The target is a putative pterin-4-alpha-carbinolamine dehydratase.

Target sequence: MTLQPLPEEEITAHLAGLPGWEREDHAIARTFKHTYHECVHMAMYVAAKAREVGHHPDVHITWQRIRFVITTHDAGNRLTAKDFELAHHIDAIAAGHGAESPSPMSPLFTPKGRQRI

Starting minibinder sequence: SLAEYARAERRYLNIRQSTENLLAEIQARLDAGGYSGEERQNLEEARQDYLDMMAGDERQFREFQERFRRQ

In silico complex, binder last:
């Protein structure tokens, strides 16, 4: 099966259906908030889904945050339909685990340009 | 508290049911056949991942139940 990078208008359309996911160059990313234990727990379920579908995200766990970054390495690190399919799977897993989008008032290690002491 | 126990139980049961549904779908795909050796192995390994995680979740929930009973 040939992996095809998506044109820009398709990327835009896919992101419109995935609130909370943001484009980062040729990747998409989303961060969820939960207890540290639950972030690790849901990461295990995401890993199992990734094996099931044959497509894996980068996973970053910090205190009470888990961030997923998805791109298709075999397509020259470009966005393909598989990236957006995986994002939908991750959203479903996160919802089942009760994970939320981070609050703007979240402490420590907020990459969104906000800092609180 | 009883509310904390009810939330933990609901979460555990929901994840277990969802995972059991996925296992049934994976088994149906394996039974139908038509997959390459690599694709079939990925499905079998994912099935084992889900089984292992369900067993771990059950163990963890049983431990939670024990702690709750001792209060």
């Amino acid at each position: 099966m040939t992996l095809q990078p998506l044109p820009e208008e398709e990327i835009t359309a896919h992101l419109a259906g995935l609130p909370g996911w943001e484009r980062e160059d040729h990747a998409i990313a989303r961060t969820f908030k939960h207890t540290y234990h639950e972030c690790v727990h849901m990461a295990m379920y995401v890993a199992a889904k990734a094996r099931e579908v044959g497509h894996h995200p980068d996973v970053h766990i910090t205190w009470q945050r888990i961030r997923f970054v998805i791109t298709t390495h075999d397509a020259g690190n470009r966005l393909t339909a598989k990236d957006f399919e995986l994002a939908h799977h991750i959203d479903a897993i996160a919802a089942g685990h009760g994970a939320e989008s981070p609050s703007p008032m979240s402490p420590l290690f907020t990459p969104k340009g906000r800092q609180r002491i | 508290s009883l509310a904390e126990y009810a939330r933990a139980e609901r979460r555990y049961l929901n994840i277990r049911q969802s995972t059991e549904n996925l296992l049934a779908e994976i088994q149906a795909r394996l039974d139908a056949g038509g997959y390459s050796g690599e694709e079939r192995q990925n499905l079998e390994e994912a099935r084992q991942d889900y089984l292992d995680m369900m067993a771990g979740d059950e163990r963890q929930f049983r431990e939670f139940q024990e702690r709750f009973r001792r209060q």

All structures and binding effects described here are computed predictions, not measurements.

## Mutant 1: A46Q

Binding after A46Q is predicted to be far weaker. In the starting design, Ala46 on the binder's second helix rests against target Arg51 and Glu52. With glutamine there, the binder cannot be placed on the target with confidence. The likely reason is that the helix lies too close to the target to fit a longer side chain. Ala46 stays.

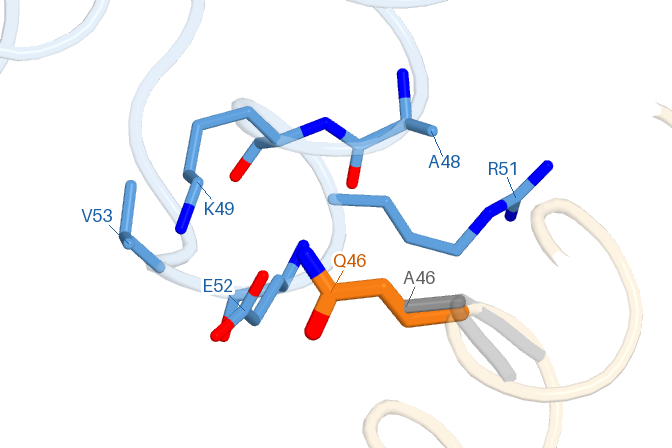
A46Q laid onto the earlier design's pose, with the old side chain in gray, the new one in orange and target Ala48, Lys49, Arg51, Glu52 and Val53 in blue. These views use one predicted model apiece and draw its polar contacts as dashes; the text counts only contacts that most of the models share.

## Mutant 2: M53V

Introducing M53V into the binder leaves its predicted affinity about the same. Valine at this second-helix position lies against target Met44 and Tyr45, as methionine does. Elsewhere, binder Arg11 trades its bonds to target Glu38 and His41 for a hydrogen bond to the backbone of target His97, and binder Asp57 settles against His41. The smaller hydrophobic side chain seems adequate, but it is not carried forward.

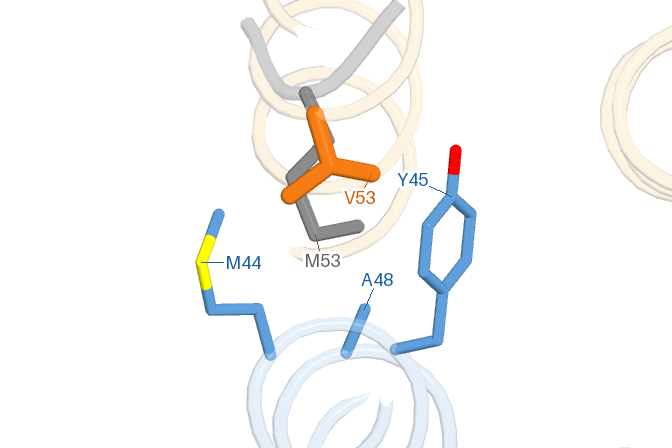
M53V with target Met44, Tyr45 and Ala48.

## Mutant 3: E45S

The predicted binding outlook for E45S is neutral. Glu45, on the binder's second helix, both touches target Arg51 and forms a salt bridge with it, while serine keeps only the contact. That charge pair appears dispensable, perhaps because binder Asp49 also pairs with Arg51. The starting design remains the best so far.

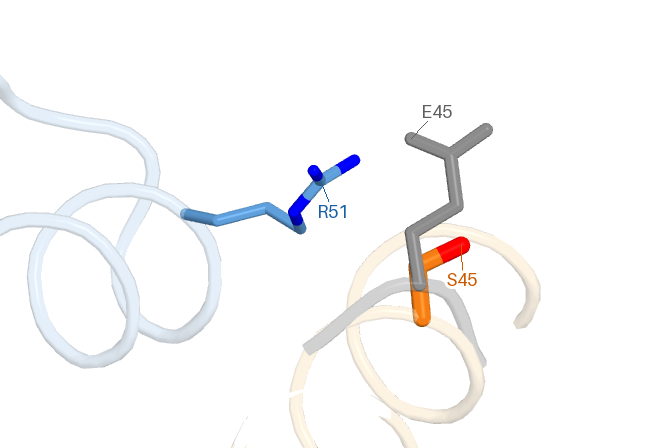
E45S beside target Arg51.

## Mutant 4: M54L

After M54L, modelled binding is essentially the same. Methionine and leucine at this second-helix position both only graze target Tyr45, so the exchange probably has little interface to influence. A hydrogen bond from binder Arg11 to target His41 disappears at no evident cost. Met54 is retained.

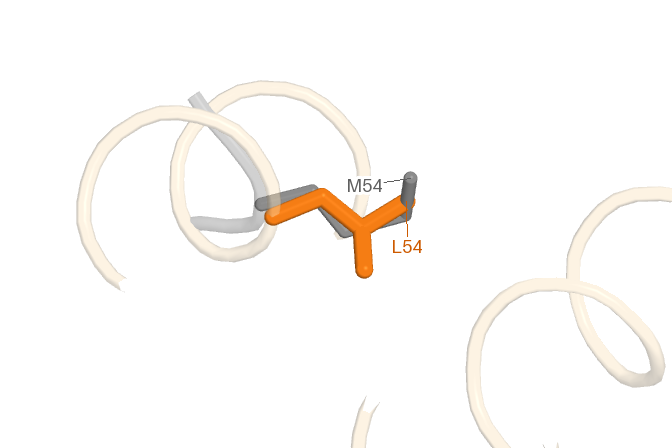
M54L, with no target residue near enough to be drawn.

## Mutant 5: L43K

Introducing L43K greatly increases the binder's predicted affinity. Leu43, on the second helix, hardly reaches target Glu52, whereas lysine lies against that residue and hydrogen-bonds to its backbone. A long, flexible side chain with a positive tip plausibly suits this acidic spot better than a branched hydrocarbon.

The binder's first helix changes its contacts too: Ile15 now meets target His41, and Thr19 touches and hydrogen-bonds to target Tyr45. Meanwhile binder Arg29 loses its salt bridge to Glu52, and binder Arg11 its hydrogen bond to His41. Some of the gain may therefore come from how the whole binder sits. L43K is carried forward in the best design so far.

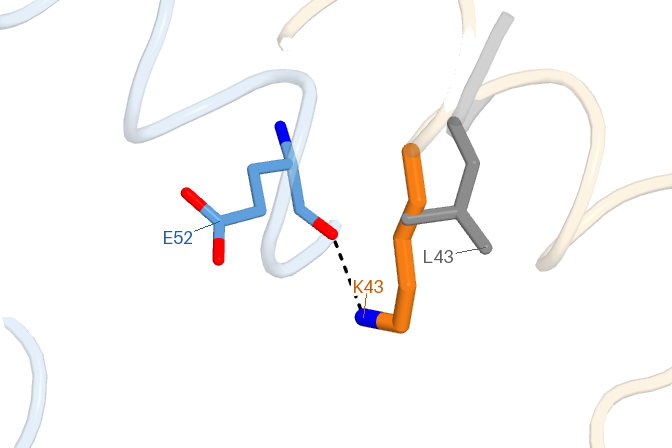
L43K beside target Glu52.

## Mutant 6: M53L

M53L is expected to be neutral for binding. Leucine takes over the contacts of binder Met53 with target Met44 and Tyr45. As with valine, this suggests that the patch accepts hydrophobic side chains without demanding one shape. The mutation is not kept.

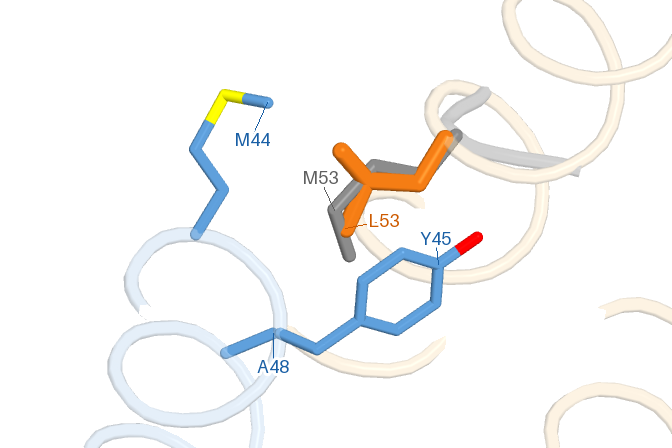
M53L with target Met44, Tyr45 and Ala48.

## Mutant 7: I15N

Binding after I15N is computed to be far weaker. Ile15, on the binder's first helix, sits against the rings of target His41, Tyr45 and His97. Asparagine still touches His97 and adds a hydrogen bond to it, but loses the other rings. The new polar bond apparently cannot replace the broad nonpolar cover that isoleucine gives, so Ile15 stays.

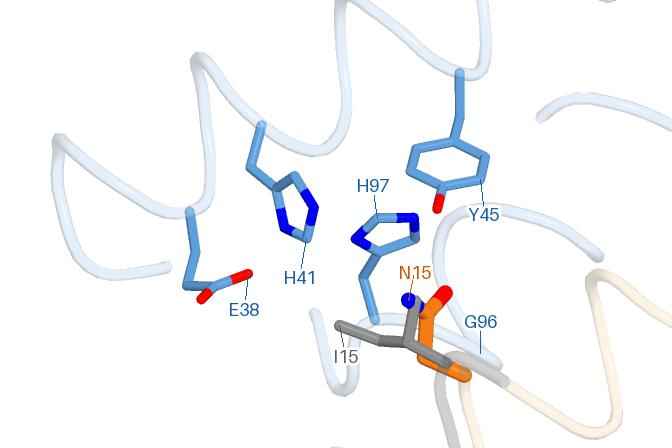
I15N among target Glu38, His41, Tyr45, Gly96 and His97.

## Mutant 8: K43T

Introducing K43T decreases the binder's predicted affinity. Threonine only brushes target Glu52, giving up the lysine's close contact and backbone hydrogen bond. Binder Arg29 regains its salt bridge to Glu52, but this does not make up the difference. Both threonine and leucine fall short here, which points to lysine's reach, and possibly its charge, as the useful feature. Lys43 is retained.

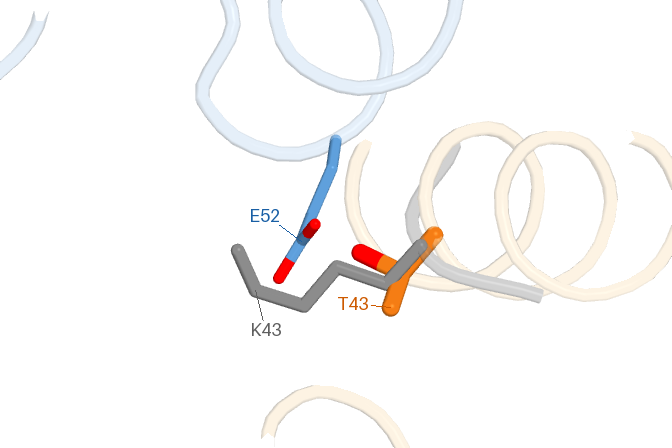
K43T beside target Glu52.

## Mutant 9: L22M

The predicted binding outlook for L22M is negative. Leu22, on the binder's first helix, lightly touches target Tyr45, Lys49 and Ile93, while methionine leans onto Lys49. Binder Thr19 loses its hydrogen bond to Tyr45, and binder Ala46 loses contact with target Arg51. Leucine's shape may help seat its neighbours even though its own contacts are light. Leu22 stays.

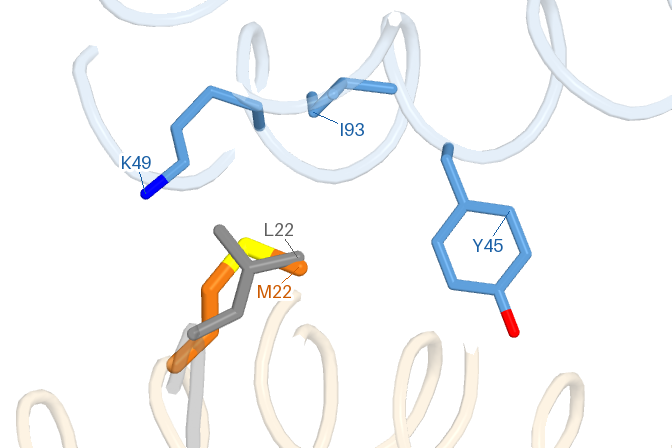
L22M with target Tyr45, Lys49 and Ile93.

## Mutant 10: E25D

Predicted binding after E25D is about the same. Glu25, on the binder's first helix, makes only marginal contact with target Lys49 in this design. The shorter aspartate puts its negative charge near target Glu52. That pairing should be repulsive, yet no clear penalty appears, perhaps because water screens it. Glu25 is kept.

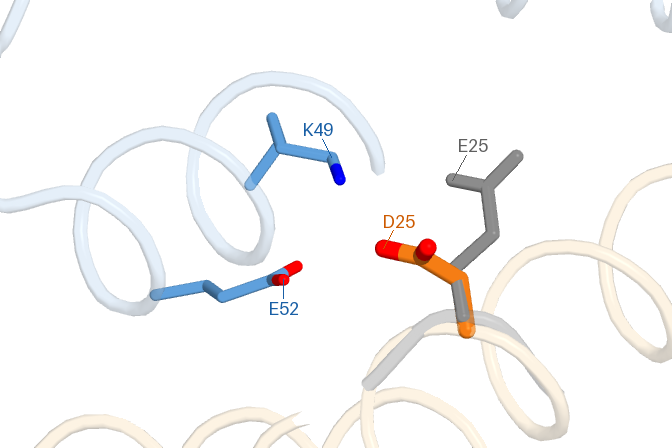
E25D with target Lys49 and Glu52.

## Mutant 11: I26V

Introducing I26V increases the binder's predicted affinity. Both side chains at this first-helix position rest on target Glu52, and the only contact change noted is that binder Ala46 comes away from target Arg51. The contacts do not explain the gain, though removing one carbon may ease the fit around Glu52. I26V joins L43K in the best design so far.

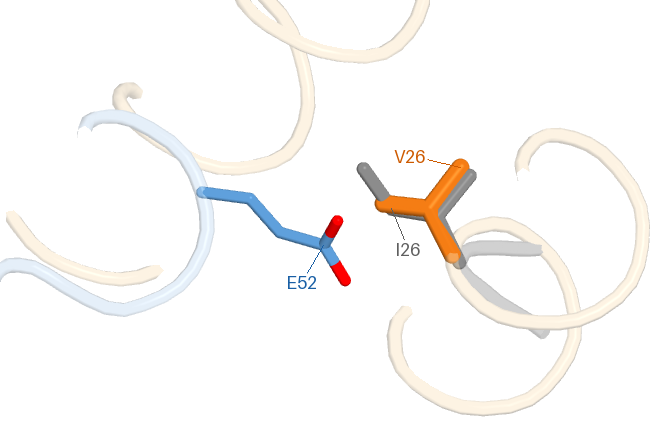
I26V beside target Glu52.

## Mutant 12: A46G

For A46G, the computed outlook is neutral. Binder Ala46 now rests on target Glu52, and glycine only skims that residue and target Ala48 and Arg51. Binder Lys43 loses its hydrogen bond to the Glu52 backbone, while binder Tyr50 gains contact with target Lys49 and Glu52, which may compensate. The position tolerates a smaller residue where it did not tolerate glutamine. With no clear gain, Ala46 stays.

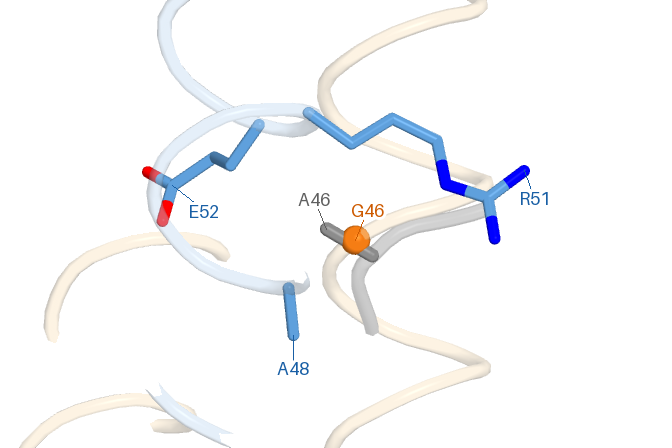
A46G with target Ala48, Arg51 and Glu52.

## Mutant 13: Y50R

Binding after Y50R is predicted to be much weaker. Tyr50, on the binder's second helix, covers target Ala48 and hydrogen-bonds to target Glu52. The arginine mutant yields no reliable bound arrangement, so its contacts are unknown. Arginine could in principle pair with Glu52, but it probably cannot replace the ring over Ala48, and it may be repelled by target Lys49. Tyr50 is retained.

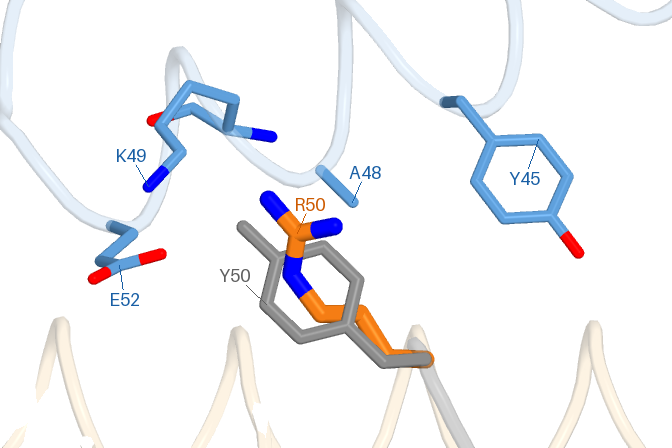
Y50R with target Tyr45, Ala48, Lys49 and Glu52.

## Mutant 14: M53F

Introducing M53F leaves the binder's modelled affinity essentially unchanged. Phenylalanine keeps the methionine's contacts with target Met44 and Tyr45 and extends to target Ala48. Covering more of this patch seems to bring no advantage, and the mutation is not carried forward.

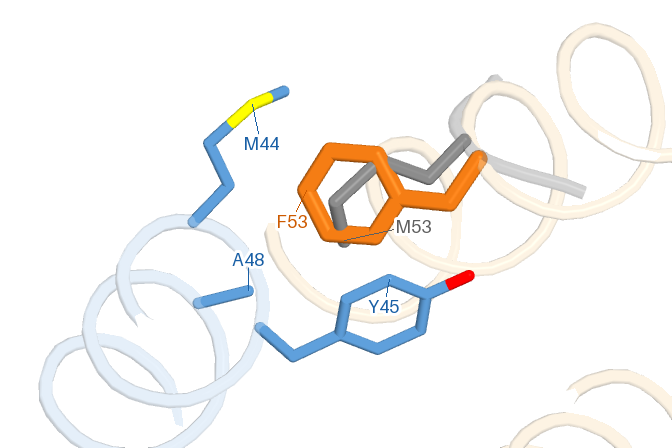
M53F with target Met44, Tyr45 and Ala48.

## Mutant 15: L22I

L22I is expected to have a negative effect on binding. In the best design so far, binder Leu22 sits against target Tyr45. Isoleucine loses that contact and only grazes target Lys49, Glu52 and Ile93. The binder also loses the Thr19 hydrogen bond to target Tyr45, the Glu25 salt bridge that this design makes with target Lys49, and the Asp49 contact with target Ala48.

Both replacements for Leu22 are hydrophobic and both break the Thr19 bond, which suggests that this position depends on leucine's particular shape. Leu22 stays.

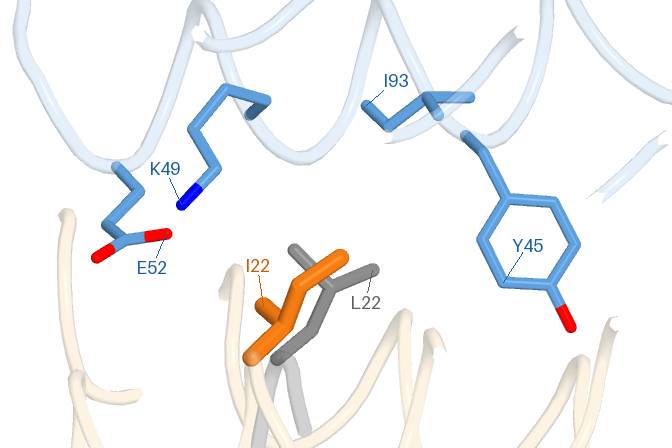
L22I with target Tyr45, Lys49, Glu52 and Ile93.

## Mutant 16: M53W

Computed binding after M53W is about the same. Like phenylalanine, tryptophan adds target Ala48 to the contacts with target Met44 and Tyr45. Binder Arg29 gains a salt bridge to target Glu52 and a hydrogen bond to target His89, but also nears the like charge of target Lys49. Binder Asp49 comes off Ala48, and binder Asp57 loses its hydrogen bond to target His41. These gains and losses may cancel, and Met53 is kept.

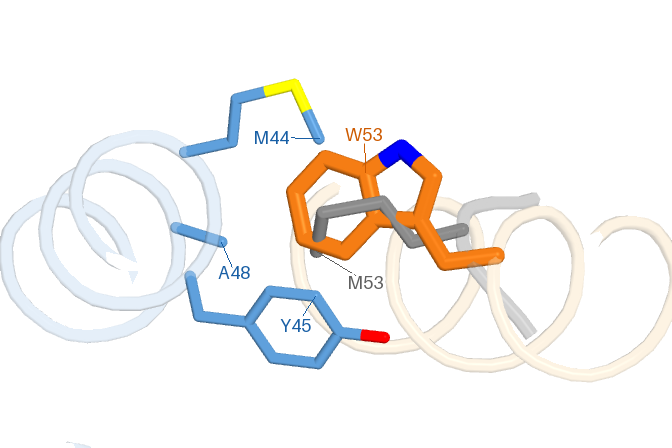
M53W with target Met44, Tyr45 and Ala48.

## Mutant 17: E45M

Introducing E45M makes little difference to predicted affinity. Methionine lies against target Arg51 but cannot form the salt bridge that binder Glu45 does. This agrees with the serine result and suggests that the position needs no charge while binder Asp49 is present. Glu45 remains.

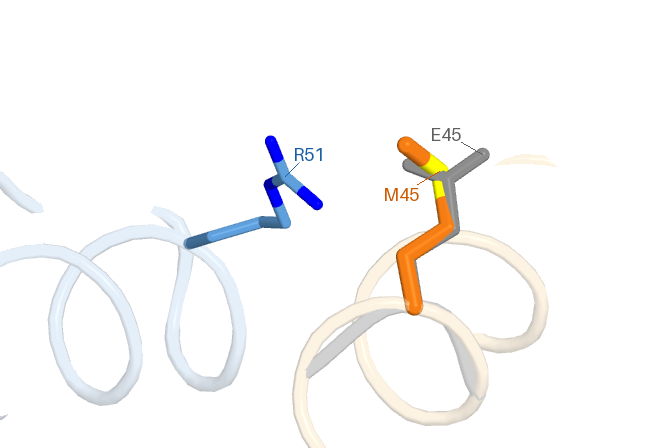
E45M beside target Arg51.

## Mutant 18: A46L

The predicted binding outlook for A46L is strongly negative. Binder Ala46 fits against target Glu52, but with leucine there is no trustworthy model of the complex. Polar glutamine and nonpolar leucine fare equally badly in this respect while glycine is tolerated, so size is the likeliest constraint. Ala46 stays.

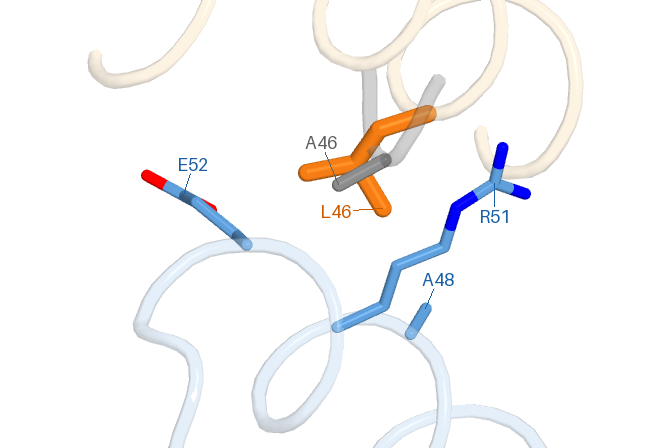
A46L with target Ala48, Arg51 and Glu52.

## Mutant 19: S18L

Binding after S18L is predicted to be stronger. Ser18, on the binder's first helix, scarcely reaches target Ala92 and Gly96. Leucine settles against target Tyr45, Ile93 and Gly96. It appears to fill a largely nonpolar space that the small, polar serine leaves open, extending the cover that binder Ile15 and Leu22 give to Tyr45. S18L is carried forward.

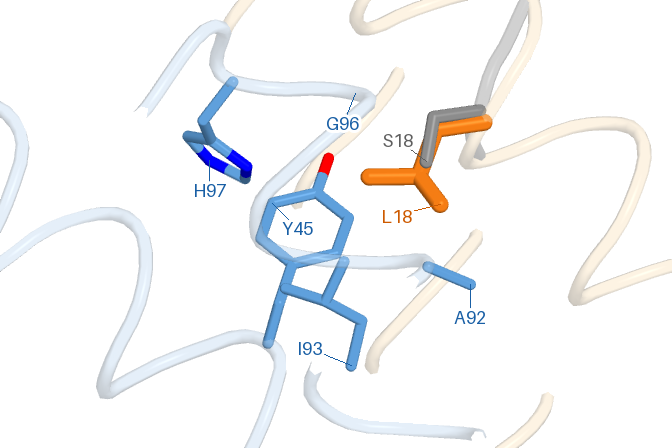
S18L among target Tyr45, Ala92, Ile93, Gly96 and His97.

## The resulting design

The best design overall combines L43K, I26V and S18L. It is predicted to bind far better than the starting design, and its interface is modelled with confidence.

Final sequence: SLAEYARAERRYLNIRQLTENLLAEVQARLDAGGYSGEERQNKEEARQDYLDMMAGDERQFREFQERFRRQ

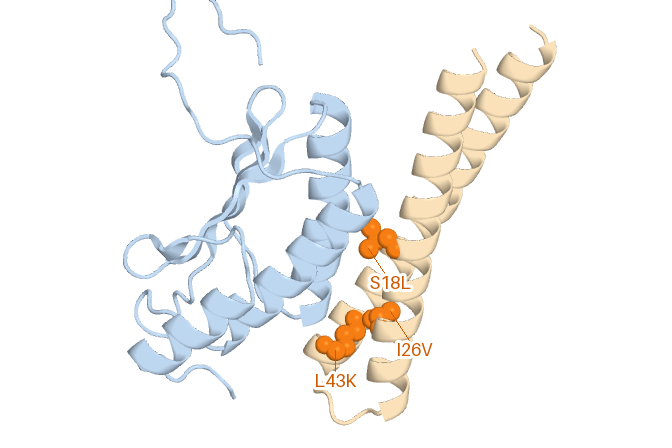
The whole final complex, with the target in pale blue, the binder in pale orange and the side chains changed by S18L, I26V and L43K as orange spheres.

## What this target wants from a binder

The predictions favor well-fitted hydrophobic side chains around target Tyr45 and the nearby His41, Ile93, Gly96 and His97. The binder's first helix supplies Ile15, Leu18 and Leu22, with Thr19 hydrogen-bonding to the tyrosine. The polar residues tried at binder positions 15 and 18 do worse, as do even conservative replacements of Leu22.

Around target Ala48 and Glu52, the predictions favor a binder with a long lysine at 43, valine over isoleucine at 26, a very small residue at 46 and tyrosine at 50. Binder Asp49 pairs with target Arg51, and binder Asp57 hydrogen-bonds to target His41 and Tyr45, but neither is mutated here, so their importance is untested.

Other binder positions allow more freedom. Position 53 accepts every hydrophobic side chain tried, from valine to tryptophan, and the mutations at 25, 45 and 54 change little. An extra salt bridge or hydrogen bond is by itself a poor guide to the outcome. Above all, the predictions advise against adding bulk at binder position 46, trading the nonpolar contacts of Ile15 for a polar bond, and replacing the Tyr50 ring with arginine.